The starting design is a 63-residue helical minibinder that lays its second and third helices against the target, a DUF4274 domain-containing protein from Alphaproteobacteria.

Target sequence: MDYFRNLPNHPEYKTVTRIYKNAAGLDEIIIMTKVHWDYVAWLEAEENIDFAKWVVHFDKNPHEDWTLSHQLIYWLWYDECNRFRQGCKTPNSYPPMGYEGWGDEEWQYSSKN

Starting design: MEIIIEILKEIDDLDELTDIILKLMDIIRNKGSKGLNPKEQLQFLRELTIIFSEKKREKEKKQ

In silico complex, binder last:
Amino acid sequence: MDYFRNLPNHPEYKTVTRIYKNAAGLDEIIIMTKVHWDYVAWLEAEENIDFAKWVVHFDKNPHEDWTLSHQLIYWLWYDECNRFRQGCKTPNSYPPMGYEGWGDEEWQYSSKN
Amino acid sequence: MEIIIEILKEIDDLDELTDIILKLMDIIRNKGSKGLNPKEQLQFLRELTIIFSEKKREKEKKQ
Repeated sequence: MDYFRNLPNHPEYKTVTRIYKNAAGLDEIIIMTKVHWDYVAWLEAEENIDFAKWVVHFDKNPHEDWTLSHQLIYWLWYDECNRFRQGCKTPNSYPPMGYEGWGDEEWQYSSKN
Repeated sequence: MEIIIEILKEIDDLDELTDIILKLMDIIRNKGSKGLNPKEQLQFLRELTIIFSEKKREKEKKQ
């Protein structure tokens, strides 16, 4: 599966971990790239979104094949597309989310369940 | 999946492209993609996001 391996190497895709409370109130390690965390910061600052509540939401509604971090990344991608479709403001500066920060190594290490 | 990606790259109407991408993301999220393992599902979703982002950036440069 080498179709995606030639994607550009970009420093914005470095992996950053943060800790959030899961649905049980326990610490959960969320692994995403800097690009993803920048979008989270934009949502919190400009759209008054409570990302911590979304972490709990997806922990309560798990996907059978994806980790919690992958579900959050999917939601960020979907949220940006959906906001754009509705004519809402979205961030203007944008290296694409999900490039080099999601390599095979990260997929293997992010499978908690 | 390469065929779908190539078709999407040819769509110039950003609203139409966005509608299609959202539908594909929804299908993969809820039902999985036929013949794709989870890594391939996430990689395909990532490629959709890349196409969207590049088209959006192109539109924003014209403003």

The binder's second helix follows a largely aromatic face of the target, from Tyr74 to Arg85. Its third runs from the target's Trp66 and Trp107, past Trp77, to the loop around Pro91. All structures and outcomes here express how a predictive model sees the interface; none comes from an experiment. Each mutant is compared with its parent, the best design up to that point.

## Positions 45 and 46

Changing leucine 45 to tyrosine and arginine 46 to lysine is predicted to be severely damaging. In the parent's third helix, Leu45 rests against the target's Trp66, Tyr74 and Trp77, while Arg46 hydrogen-bonds to the backbone of target Tyr99. The mutant has no reliable placement. Tyrosine may crowd the aromatic cluster, or lysine may fail to replace arginine's bond.

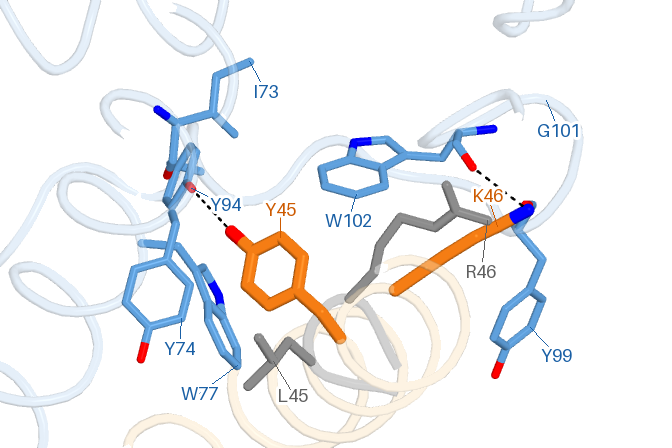
Leucine 45 to tyrosine and arginine 46 to lysine near target Tyr74, Trp77 and Tyr99, with old side chains gray, new ones orange and target residues blue. Here and below, any dashes link polar atoms that lie close in one sampled model; the description keeps to bonds found in a majority of the models.

## Position 38

Proline 38 to valine is predicted to do severe damage. Pro38 touches the target's Asp65 and Trp107, and with valine no dependable complex emerges. Proline's rigid ring often suits the start of a helix, so it may help set the third helix against these residues.

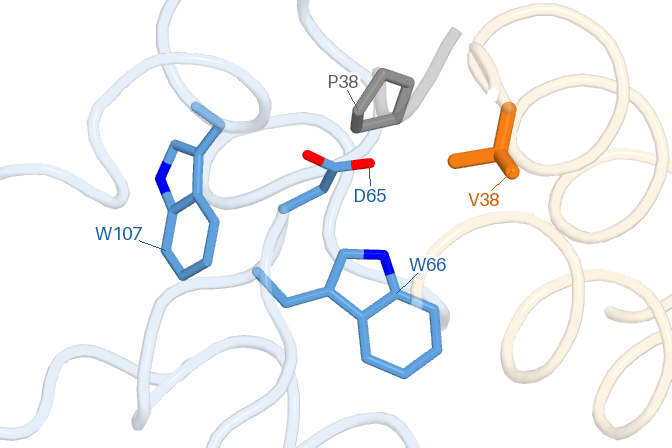
Proline 38 to valine beside target Asp65, Trp66 and Trp107.

## Position 46

Mutating arginine 46 to proline is also predicted to be highly damaging. The arginine's contacts with target Tyr99 give way to an uncertain binding mode. Proline has no backbone amide hydrogen and probably distorts the helix this far along it.

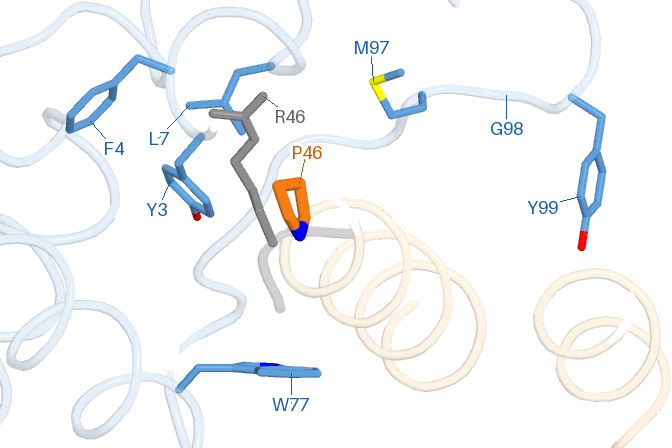
Arginine 46 to proline near target Trp77, Gly98 and Tyr99.

## Positions 22 and 47

Severe damage is predicted for leucine 22 to serine with glutamate 47 to asparagine. Leu22, on the second helix, sits among the target's Tyr78, Cys81, Asn82 and Arg85, whereas Glu47 has no lasting partner. The mutant cannot be placed with confidence. A small polar serine plausibly leaves that patch unfilled, although the asparagine may contribute.

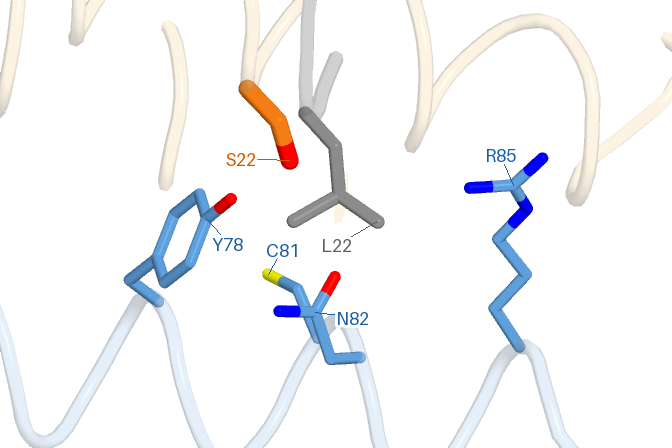
Leucine 22 to serine among target Tyr78, Cys81, Asn82 and Arg85.

## Positions 38 and 46

Together, proline 38 to valine and arginine 46 to glycine are predicted to be very damaging. The parent's contacts with target Asp65, Trp107 and Tyr99 are replaced by no trustworthy arrangement. Valine alone already has this effect, so little can be learned about glycine.

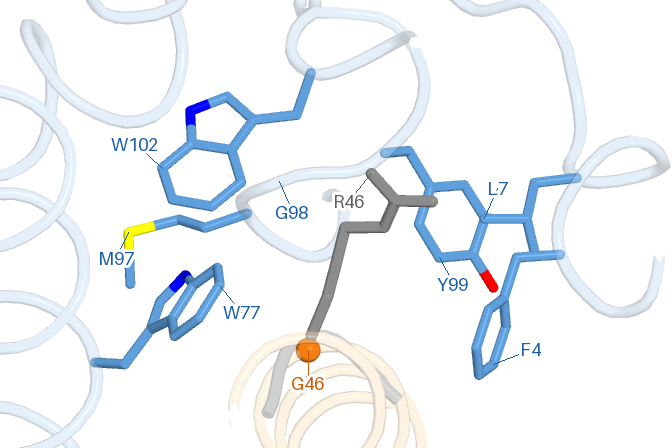
Arginine 46 to glycine, laid onto the parent's pose near target Trp77, Gly98 and Tyr99.

## Positions 22 and 56

Leucine 22 to isoleucine, paired with lysine 56 to aspartate, is predicted to be severely damaging. Lys56, late in the third helix, forms a salt bridge with target Glu80 and hydrogen-bonds to Thr90 and the Pro91 backbone. The mutant finds no convincing position. Aspartate could repel Glu80, and isoleucine's earlier branch might fit Leu22's site poorly.

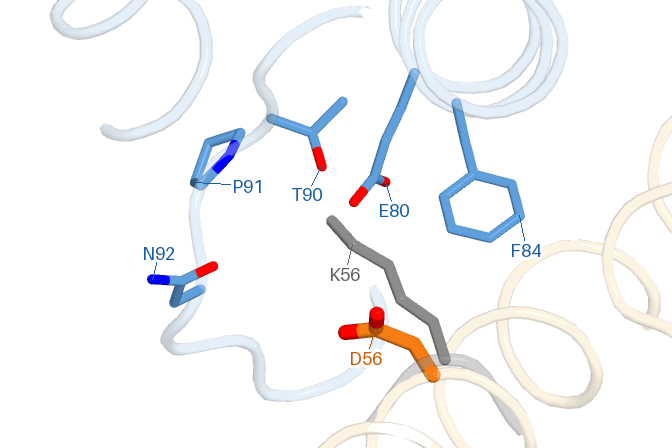
Lysine 56 to aspartate, laid onto the parent's pose near target Glu80, Thr90 and Pro91.

## Positions 29 and 59

Changing arginine 29 to tyrosine and lysine 59 to tryptophan is predicted to be advantageous. On the second helix, Tyr29 keeps arginine's backbone hydrogen bond to target His63 and its packing against Trp66 and Tyr74. It adds packing with His63 and Trp75 and a hydrogen bond to Gln71. Trp59 leans on target Phe84, which lysine only grazed. Both rings plausibly suit their aromatic neighbours, though the credit cannot be divided. This mutant becomes the parent.

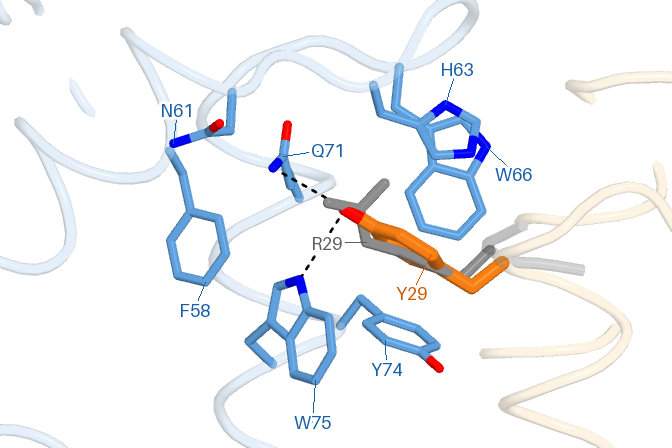
Arginine 29 to tyrosine among target His63, Trp66, Gln71, Tyr74 and Trp75.

## Position 52

Phenylalanine 52 to tryptophan is predicted to be advantageous too. Both third-helix rings meet the target's Glu80, Cys81 and Phe84, so no new partner explains the gain. The larger indole may cover the same surface more fully. Trp52 is carried forward.

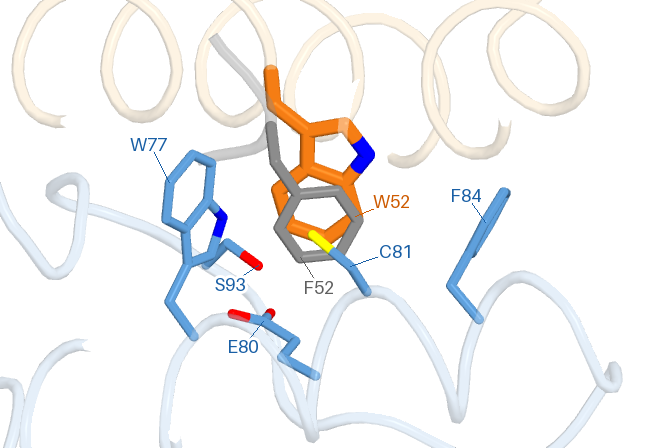
Phenylalanine 52 to tryptophan against target Glu80, Cys81 and Phe84.

## Positions 38 and 42

Proline 38 to valine with leucine 42 to phenylalanine is predicted to be damaging. The binder shifts, and Val38 leaves target Asp65, only brushing Tyr109. Leu42, early in the third helix, touched target Trp66, His70 and Trp102; Phe42 meets Trp66, Tyr74, Trp77 and Trp107. Given its earlier effect alone, valine is the likelier cause.

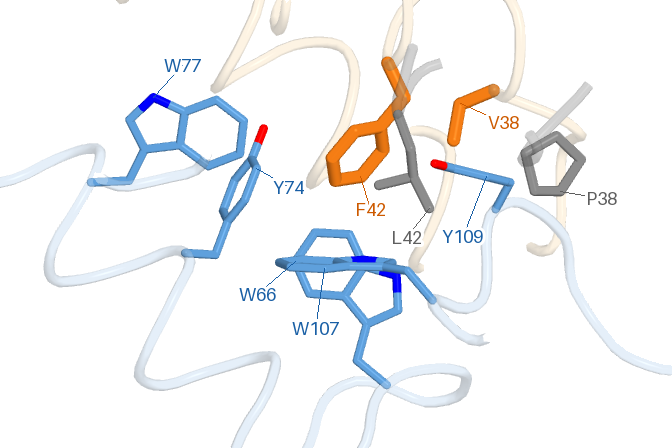
Proline 38 to valine and leucine 42 to phenylalanine near target Trp66, Trp107 and Tyr109, with the parent laid onto the new pose.

## Positions 42 and 46

Combining leucine 42 to phenylalanine with arginine 46 to glycine is predicted to be advantageous. Phe42 keeps leucine's contacts with target Trp66 and His70, trading Trp102 for Ile73, Trp77, Glu100 and Trp107. Arg46 had lain against target Trp102 in this parent, while Gly46 only skims Trp77 and Gly98. Removing a long side chain may let the ring settle into this aromatic pocket, though neither mutation is tested alone. Both enter the parent.

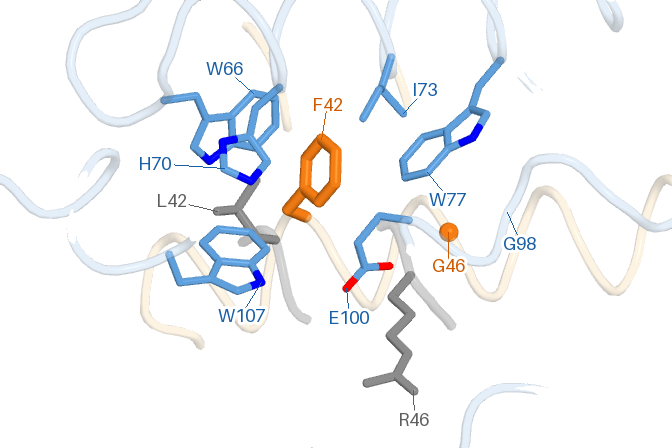
Leucine 42 to phenylalanine and arginine 46 to glycine near target Trp66, His70, Trp77 and Trp107.

## Positions 29 and 50

Damage is predicted from tyrosine 29 to asparagine with isoleucine 50 to methionine. Asn29 retains the backbone bond to target His63 and contact with Tyr74, but loses the ring's packing against His63 and Trp66. Met50 keeps isoleucine's partners, target Gly98 and Tyr99, and adds Phe4. The missing ring is a plausible cause, although the binder's Glu47 also comes unfavourably close to target Glu100.

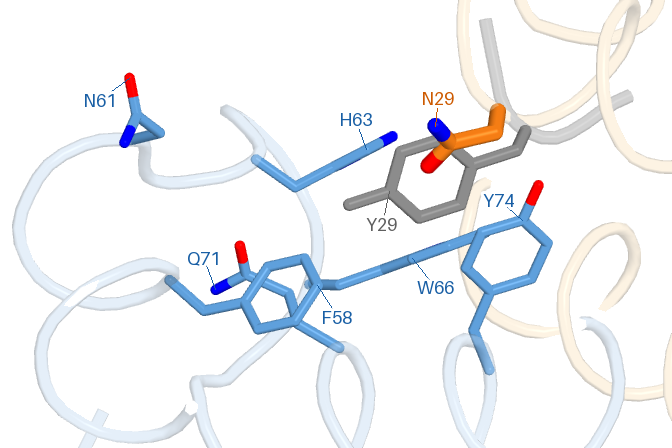
Tyrosine 29 to asparagine near target His63, Trp66 and Tyr74.

## Position 25

Methionine 25 to leucine, though chemically conservative, is predicted to be severely damaging. Both residues pack from the second helix against target Tyr74, Trp77 and Tyr78, and both make a backbone hydrogen bond to Tyr74. These contacts do not explain the result. Flexible, unbranched methionine may fit better between the rings, and the third helix does lose contacts with target Trp66, Gly98 and Glu100.

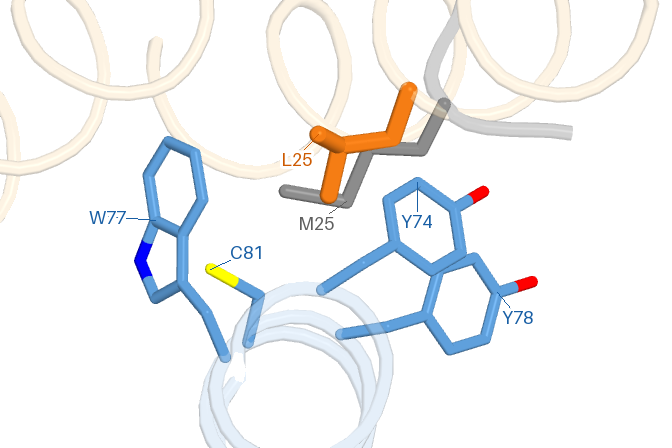
Methionine 25 to leucine against target Tyr74, Trp77 and Tyr78.

## Position 39

Mutating lysine 39 to leucine is predicted to be damaging. Near the start of the third helix, lysine pairs with target Asp104 and lies along Trp107. Leucine does neither and scarcely reaches target Asp2. The binder shifts and its Phe42 also leaves Trp107, suggesting that the salt bridge helps anchor this end.

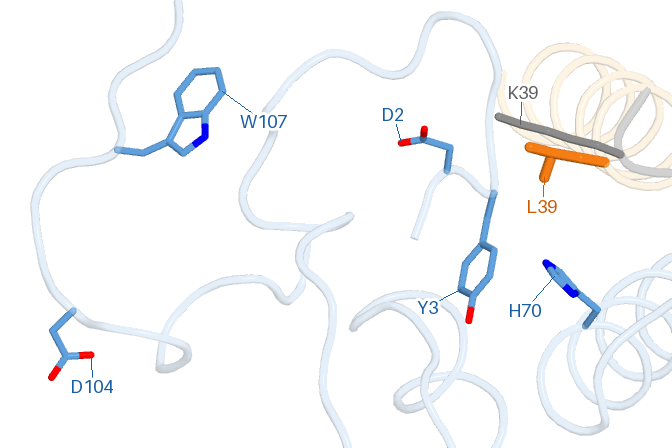
Lysine 39 to leucine near target Asp2, Asp104 and Trp107.

## Position 52 again

For tryptophan 52 to tyrosine, the prediction is damaging. Tyrosine still touches target Glu80, Cys81 and Phe84, so the immediate partners offer no explanation. Since tryptophan also outperforms phenylalanine, this site seems to reward the larger ring system.

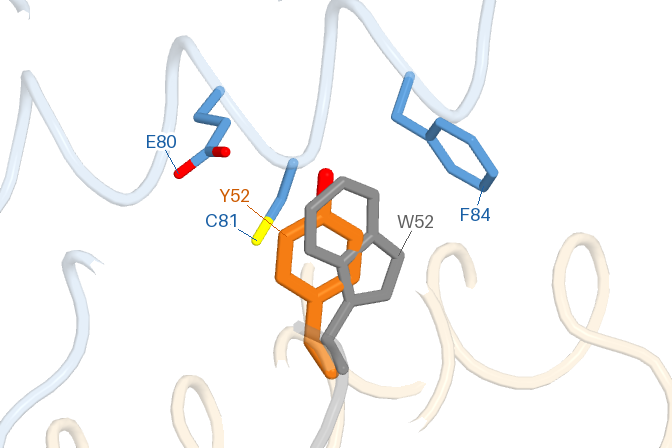
Tryptophan 52 to tyrosine against target Glu80, Cys81 and Phe84.

## Positions 43 and 59

Glutamine 43 to leucine with tryptophan 59 to methionine is predicted to be damaging. Leu43 packs against target Glu100, which glutamine hardly reached, but Met59 loses tryptophan's hold on target Phe84. The binder's Lys56 also gives up its bond to the target's Pro91 backbone. Either the lost ring or a nonpolar group beside an acid could be responsible.

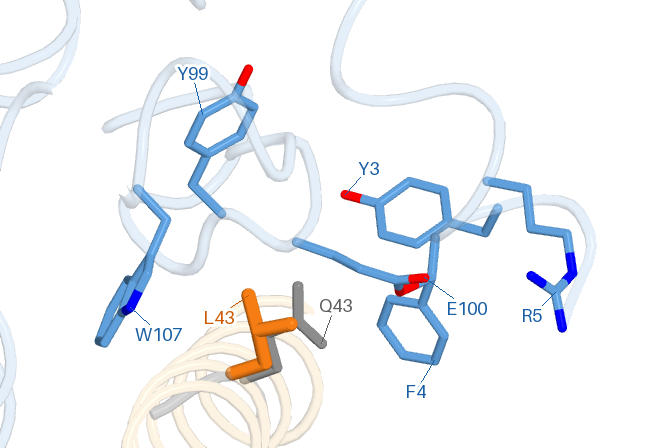
Glutamine 43 to leucine near target Tyr99, Glu100 and Trp107.

## Positions 39 and 50

Lysine 39 to arginine and isoleucine 50 to asparagine are together predicted to be tolerated, with essentially no change. Arg39 preserves the salt bridge to target Asp104 and the contact with Trp107. Asn50 stays against target Gly98 and Tyr99, adding a hydrogen bond to the Gly98 backbone. Exposed loop backbone may accommodate a polar neighbour. The parent is retained.

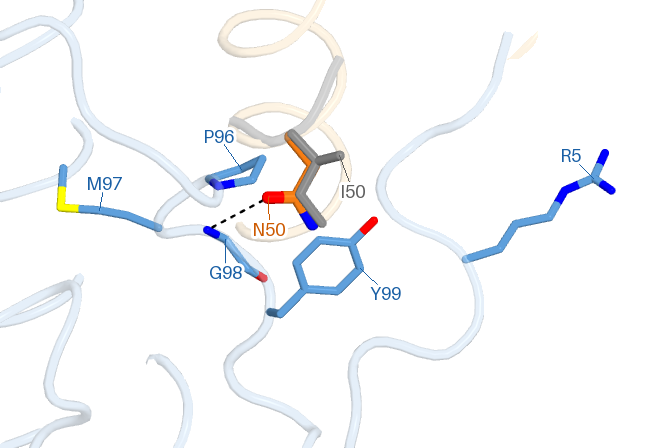
Isoleucine 50 to asparagine beside target Gly98 and Tyr99.

## Positions 6 and 46

The pairing of glutamate 6 to lysine with glycine 46 to alanine is predicted to be damaging. Position 6, on the first helix, makes no persistent target contact in either form. Ala46 presses on target Trp77, which glycine only skimmed, while the binder's Thr49 and Ile50 lose target Gly98. Even a methyl group may push the helix off this loop, although the charge reversal could also matter.

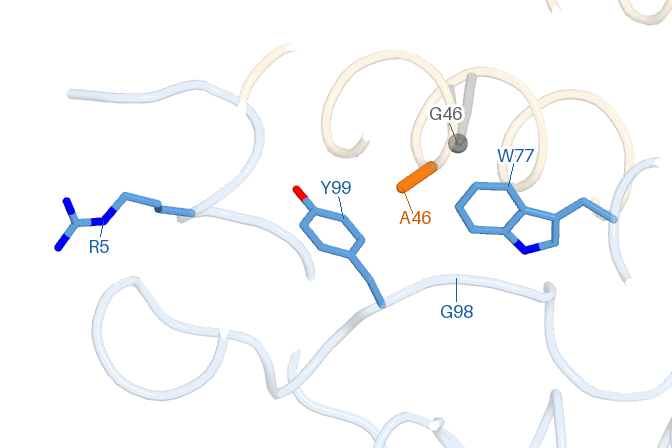
Glycine 46 to alanine near target Trp77, Gly98 and Tyr99.

## Position 42

Phenylalanine 42 to glutamine is predicted to be damaging. Glutamine keeps target Trp66 and His70 and gains Tyr3, but loses Ile73, Trp77, Glu100 and Trp107. The binder shifts, and its Lys39 parts from target Asp104. A polar amide appears to be a poor substitute for a ring in this pocket.

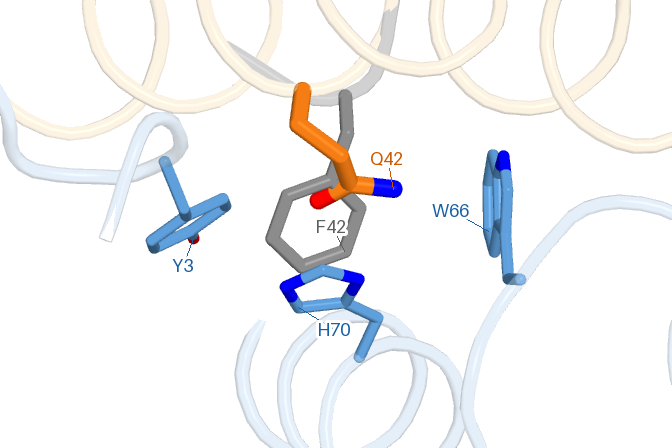
Phenylalanine 42 to glutamine near target Tyr3, Trp66 and His70, with the parent laid onto the new pose.

## The final design

The best design carries five mutations: arginine 29 to tyrosine, leucine 42 to phenylalanine, arginine 46 to glycine, phenylalanine 52 to tryptophan and lysine 59 to tryptophan. It is predicted to be far better than the starting design, with a confidently modelled interface.

Final design: MEIIIEILKEIDDLDELTDIILKLMDIIYNKGSKGLNPKEQFQFLGELTIIWSEKKREWEKKQ

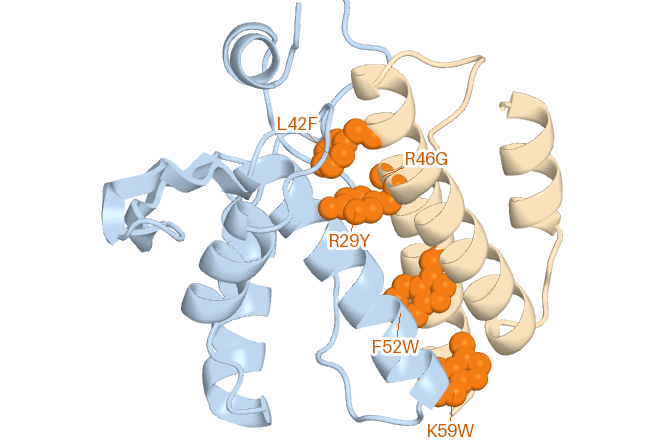
The final complex, with the target pale blue, the binder pale orange and side chains that differ from the start as orange spheres.

The predictions favour a binder that meets this target's aromatic surface with rings of its own: Tyr29 beside target His63 and Trp66, Phe42 between Trp66, Trp77 and Trp107, and Trp52 and Trp59 against Phe84. Of these, positions 42 and 52 have support from single mutations. The binder's Met25 and Pro38 are best kept, as probably are Leu22 and Leu45 in the hydrophobic centre. With Phe42 present, position 46 appears to prefer glycine.

At the edges, the models favour a positive side chain at binder position 39, facing target Asp104, and probably lysine at 56, beside the target's Thr90 and Pro91. Position 50 seems to accept a polar residue. They argue against valine at 38, proline within the third helix, a polar amide at 42, a smaller ring at 52, and even the modest substitution of leucine for methionine at 25.